# Mutating a minibinder against dynein axonemal light chain 1

A tyrosine stands out from an exposed strand of dynein axonemal light chain 1, our target. An 80-residue minibinder pairs with that strand and folds its helices around the aromatic ring. Every structure here, and every gain, loss or tie, is computed rather than measured.

The target: MALKEALSRWEKKTGEKASEAKEIKLYGQIPPIEKLDPSLSTLTNCEKLSLSTNCIEKMTNFNGLKNLKILSLGRNNIKSFSGLEPIGDTLVELWISYNLIEKLSGVNYLRNLKVLYMSNNLVKDWGKECFSWRLDGESL

The starting binder: MELEAIKVGDVEKQTFKRNGEVMVVIIAGNFKSLEDEIKALEALLEKLKSEPKPNPEVIAIVEEIIEKLKADLSGEGEPI

The predicted pose of the binder on its target:
């Protein structure tokens, strides 16, 4: 299912307009969300977005989420942190367990991040990955 | 920025600090079930509370994770 359709269904169910909402729950969609289409960019007031338990692979179209603080992406098919750069100044919590992430490359762009929960991913050497992040963080 | 790493059972906790202030907390592990995940994080929480100089910010973060996992297990919350 496309994100645009999921948002339309959410609006009908809640009676709220997605572009005005502060919290949007789109977890466990049936059929699952597979692509984050440009409709994601319209969620300009959203502070908390749940997209857990879908089939998302690519993180894209975050450029309009200027107020996003909490993002839940658990149980998807995400392989890297690439694509989250536009929300790096506002995102505080990232919940991304049960994905396919092997490296912390890209997480340094999340300059306001306080909490990263990522159990059941594919990171093999936590010492190496955290050391790289420490060095990148020092440059900021 | 200083890195403090703790492993309690199957839980990895990495804490980034600057000038003594907690900047980022990373929590991960590999779990067979949600029940095992909750048990492992409860063990981490007890370890953190028993330290000579407990950090209330880190403890609150772990408590939030446990609360969310328990809500997931009961079917009352979103998976995380």
């Amino acid at each position: 299912m496309a994100l645009k359709e999921a948002l339309s269904r959410w609006e009908k169910k809640t009676g709220e307009k997605a572009s005005e909402a502060k919290e949007i729950k789109l977890y466990g969609q049936i059929p699952p969300i597979e692509k984050l289409d440009p409709s994601l960019s319209t969620l300009t007031n959203c502070e908390k977005l749940s997209l857990s338990t879908n089939c998302i692979e690519k993180m894209t179209n975050f450029n309009g989420l200027k107020n996003l603080k909490i993002l839940s992406l658990g149980r998807n098919n995400i392989k890297s942190f690439s694509g989250l750069e536009p929300i790096g100044d506002t995102l505080v919590e990232l919940w991304i367990s049960y994905n396919l992430i092997e490296k912390l490359s890209g997480v340094n762009y999340l300059r306001n991040l306080k909490v990263l929960y990522m159990s059941n991913n594919l990171v093999k050497d936590w010492g190496k990955e955290c050391f790289s992040w420490r060095l990148d963080g020092e440059s900021l | 920025m200083e890195l403090e790493a703790i492993k309690v059972g199957d839980v990895e906790k990495q804490t980034f600090k600057r000038n003594g202030e907690v900047m980022v907390v990373i929590i991960a592990g590999n779990f067979k079930s949600l029940e095992d995940e909750i048990k492992a994080l409860e063990a981490l929480l007890e370890k953190l509370k028993s330290e000579p100089k407990p950090n209330p910010e880190v403890i609150a973060i772990v408590e939030e994770i446990i609360e969310k996992l328990k809500a997931d297990l009961s079917g009352e919350g979103e998976p995380i």

The tyrosine is the target's Y117, and nearby a helical face presents W126, C130 and W133. All mutations are in the binder. Each mutant is built on, and compared with, the best design so far: the incumbent.

## L3F, R18V and K68S

Could you tell me whether these mutations improve affinity? No, predicted affinity drops.

F3 still touches the target's C130, but V18 gives up arginine's hydrogen bond to the target's G137 backbone, and S68 no longer reaches its W95. Either shortened side chain could be responsible.

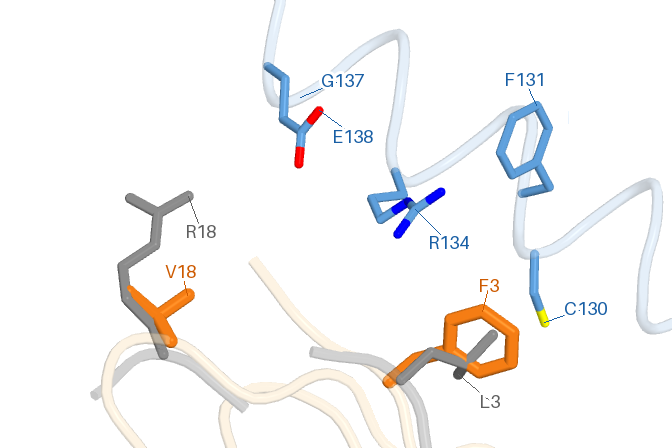
L3F and R18V near the target's C130, R134 and G137, with old side chains gray, new ones orange and target residues blue. Only one of the repeated predictions is pictured each time, with dashes for its possible hydrogen bonds; only those that persist from model to model count as bonds in the text.

## E12K

Is binding better after E12K, or not? It's predicted to be worse.

Both glutamate and lysine lie against the target's W126. The reversed charge may matter, but the contacts offer no clear explanation.

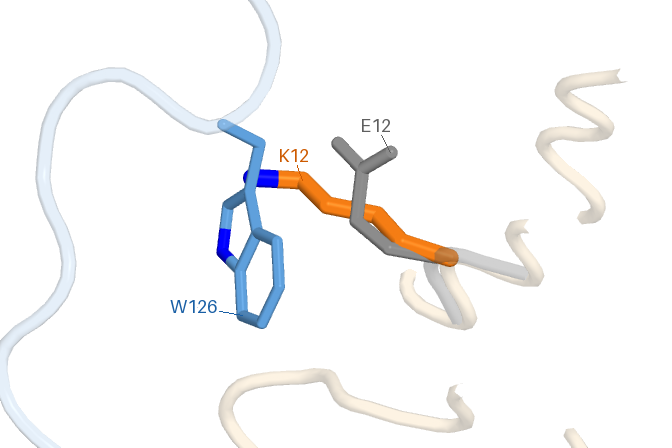
E12K beside the target's W126.

## G29A

After G29A, how well does the binder bind? Much less well, the prediction says.

This loop residue keeps its backbone bond to the target's N120 but loses the one to S119, and the binder's L3 leaves the target's C130. Glycine may permit a backbone shape that even a methyl group disturbs.

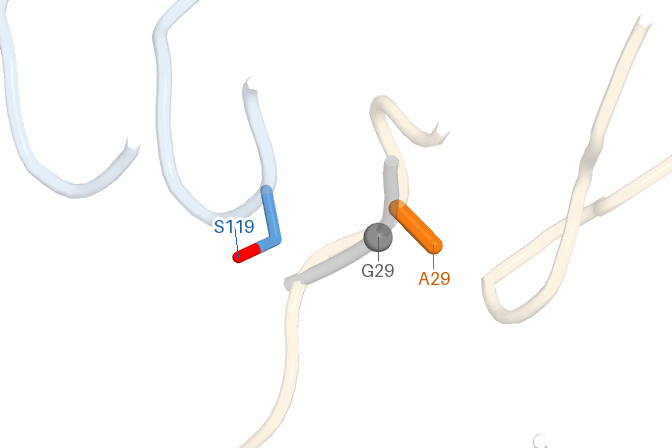
G29A beside the target's S119.

## F16V

Does F16V affect binding? It seems to: predicted binding weakens.

Phenylalanine spans the target's C130, W133 and R134, whereas valine reaches only W133. The smaller side chain probably leaves too much of this face uncovered.

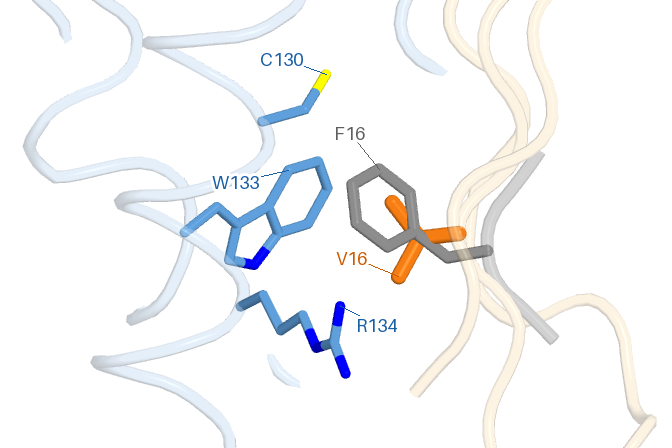
F16V with the target's C130, W133 and R134.

## K13L, Q14E and F31P

Is binding lost with this trio? No, a gain is predicted, and the mutant becomes the incumbent.

Position 13 has no lasting target contact either way, and E14 touches the target's C130 as glutamine did. P31 keeps a backbone bond to the target's N120 but sheds phenylalanine's packing against S119. Proline might stiffen the loop, though the contacts don't explain the gain and no single mutation can take credit. The bond from the binder's G29 to S119 disappears here too, so its loss alone hardly explains the earlier declines.

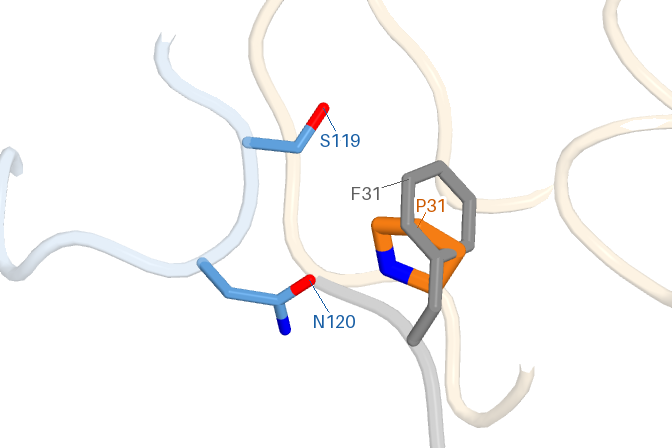
F31P beside the target's S119 and N120.

## M1Y, I27L and A28I

Would you say these mutations improve affinity? No, predicted affinity drops sharply.

The binder shifts on the target. I27 had paired its backbone with the target's L116 and M118 and packed against Y117; L27 instead meets M118 and W126. Position 28 moves from W126 to Y117 and S119, while Y1 leaves G137 and only grazes E138. The strand appears to have slipped out of register, though we can't say which mutation moves it.

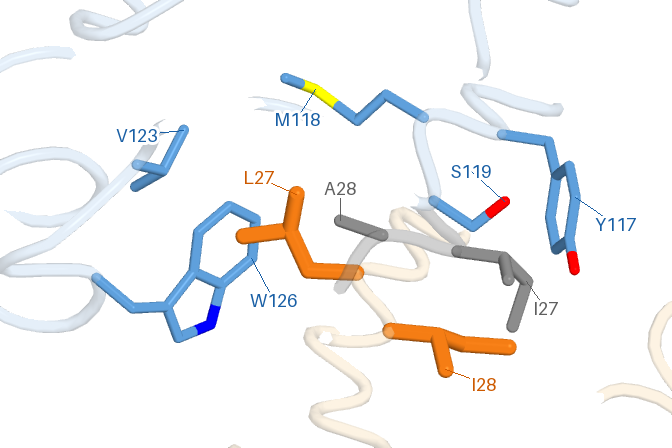
I27L and A28I near the target's Y117, M118 and W126, with the old binder laid onto the new pose.

## V24L

Is binding better after V24L? Better, yes, by prediction, and this is the new incumbent.

Valine touches only the target's W133. Leucine keeps that contact and extends to L113, K114 and V115. Its extra reach plausibly fills the nonpolar space between the target's strand and helix.

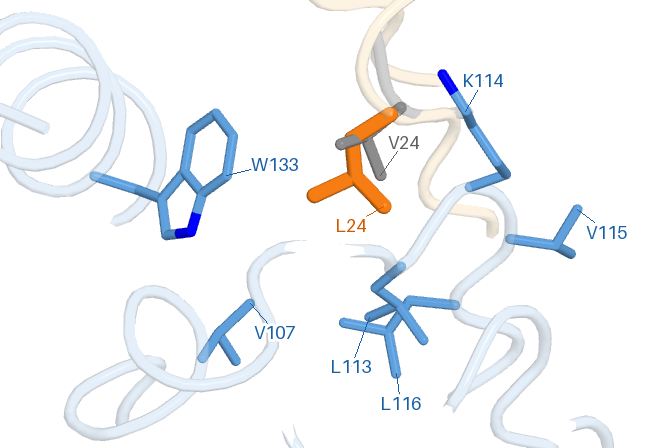
V24L among the target's L113, K114, V115 and W133.

## A28L

How does the binder fare after A28L? It is expected to bind about as well as before, so alanine stays.

Both side chains rest on the target's W126. Leucine fits but finds no new partner.

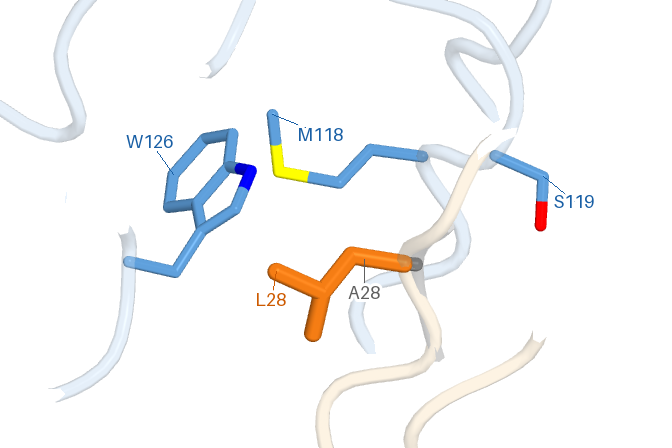
A28L with the target's M118, S119 and W126.

## E37W

Tell me whether E37W affects binding. It seems to: predicted binding weakens greatly.

From the binder's first helix, glutamate hydrogen-bonds to the target's Y117 and S119. Tryptophan presses against both but makes neither bond. These hydroxyl-bearing residues apparently need a hydrogen-bond acceptor more than a large ring.

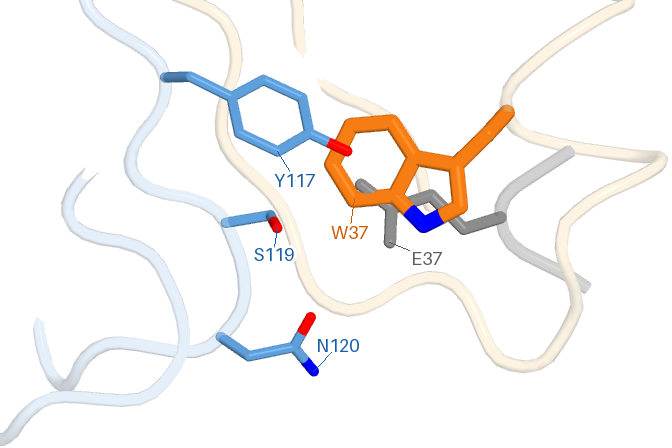
E37W beside the target's Y117 and S119.

## E78T

Is binding lost with E78T? No, it's preserved in the prediction, and the incumbent stands.

In the binder's tail, glutamate packs against the target's Y27 and hydrogen-bonds to S50 and S72. Threonine keeps only the packing. Those bonds may be worth little, or a new salt bridge from the binder's K68 to the target's E93 may compensate.

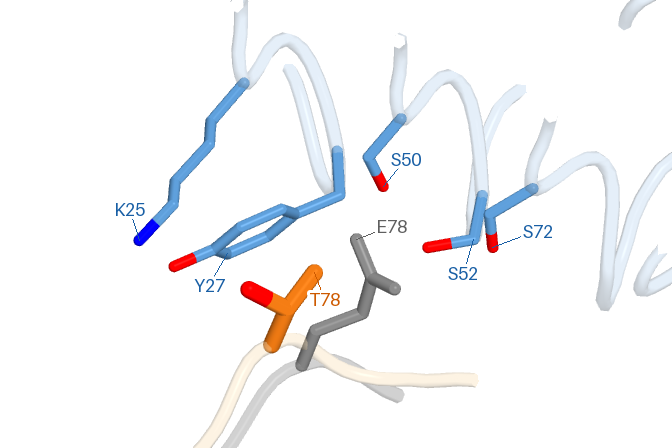
E78T near the target's Y27, S50 and S72.

## E78D

Might E78D improve affinity? No, predicted affinity is steady.

The shorter acid trades the serine bonds for a salt bridge with the target's K25 and a hydrogen bond to Y27, while approaching the like-charged E23. The exchange seems to be even, and E78 stays.

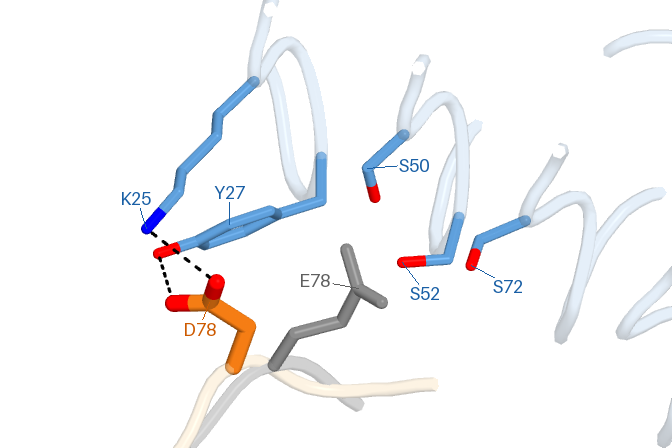
E78D near the target's K25, Y27 and S50.

## E78V

Is binding better after E78V, or not? Not better; the prediction is unchanged, as is the incumbent.

Valine cannot make the serine bonds and simply leans on the target's K25 and Y27. Acidic, polar and nonpolar side chains all serve here, each touching Y27. All three replacements also come with the binder's K68 bridging to the target's E93, so compensation remains possible.

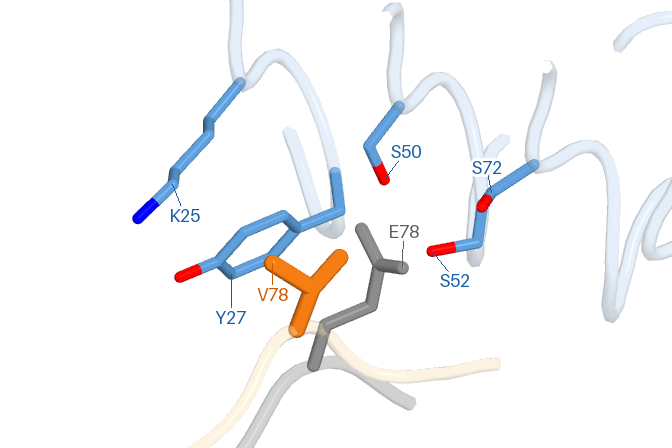
E78V near the target's K25, Y27 and S72.

## E14M

After E14M, how well does the binder bind? Better than before, by prediction, so methionine is carried forward.

Glutamate touches only the target's C130, while methionine also reaches W126. A flexible, nonpolar side chain likely suits this greasy patch better than a charge, which is costly to strip of water.

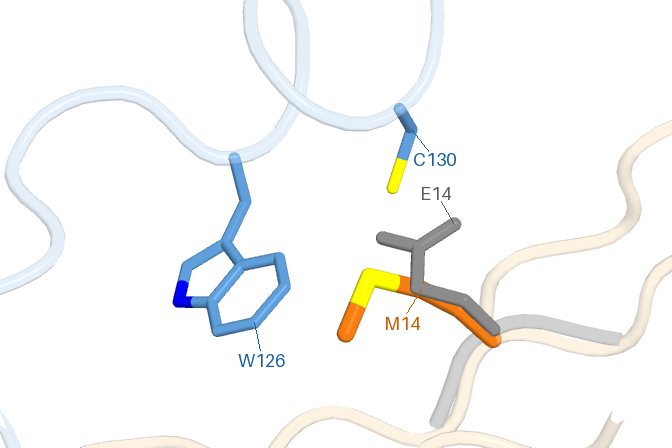
E14M against the target's W126 and C130.

## L3E, G29T and P31L

Do these mutations affect binding? They seem to: predicted binding weakens.

E3 only brushes the target's C130, where leucine had packed. T29 adds hydrogen bonds to the target's S119, and L31 makes a backbone bond to N120, which proline by now only skims. The extra bonds don't rescue the mutant. A charge beside the nonpolar patch or the loss of glycine could be the cost.

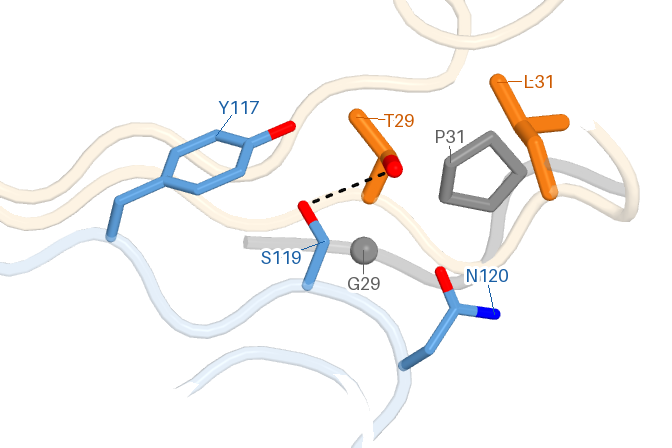
G29T and P31L near the target's S119 and N120.

## L3F, E21Q and L69I

Is binding lost with this combination? No, it's predicted to hold, and the incumbent stays.

F3 covers the target's C130 as leucine does, Q21 drops a faint contact with K114, and I69 settles more firmly against Y117. Since L3F is tolerated in this company, R18V or K68S looks likelier to explain the first mutant's decline, although the background differs.

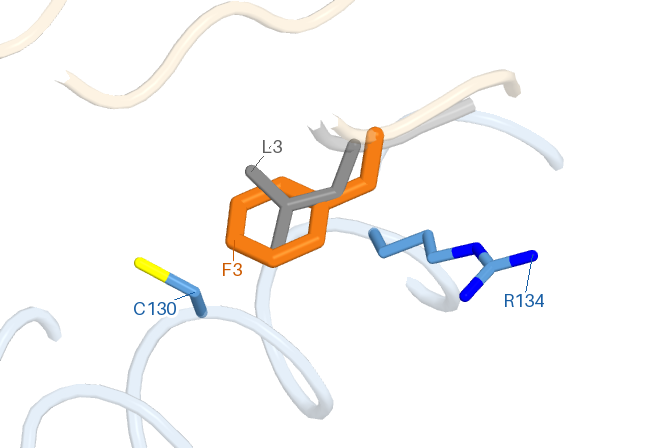
L3F near the target's C130 and R134.

## M14L

Can you tell me whether M14L improves affinity? No, predicted affinity is steady, and M14 remains.

Leucine touches the target's W126 and C130 just as methionine does. Nonpolar coverage of both seems to matter more than the exact side chain.

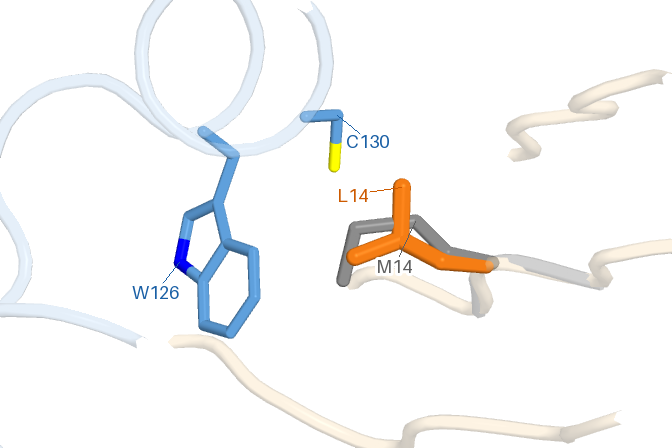
M14L against the target's W126 and C130.

## What this target wants

The overall best design carries K13L, Q14M, V24L and F31P. It is predicted to bind far better than the start, with a confidently modelled interface.

Its sequence: MELEAIKVGDVELMTFKRNGEVMLVIIAGNPKSLEDEIKALEALLEKLKSEPKPNPEVIAIVEEIIEKLKADLSGEGEPI

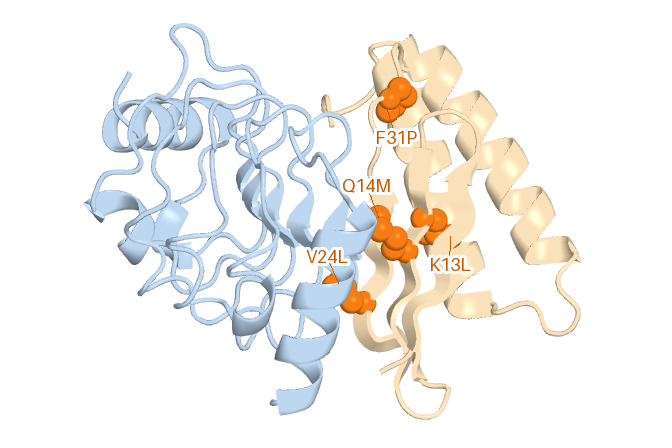
The final complex, with the target pale blue, the binder pale orange and side chains that differ from the start as orange spheres.

The predictions favor a binder whose V25 and I27 pair in register with the target's K114, L116 and M118, followed by glycine at 29. Over the target's W126, C130 and W133, they favor sizeable nonpolar side chains: methionine or leucine at 14, phenylalanine at 16 and leucine at 24. Around the target's Y117, they favor glutamate at 37 for hydrogen bonding, with the binder's I27, I65 and I80 supplying the modelled packing.

Binder position 78 looks permissive, and 28 accepts alanine or leucine. The changes to avoid, on these predictions, are shrinking F16, placing lysine at 12, replacing G29, swapping E37 for a bulky ring, and anything that shifts the paired strand.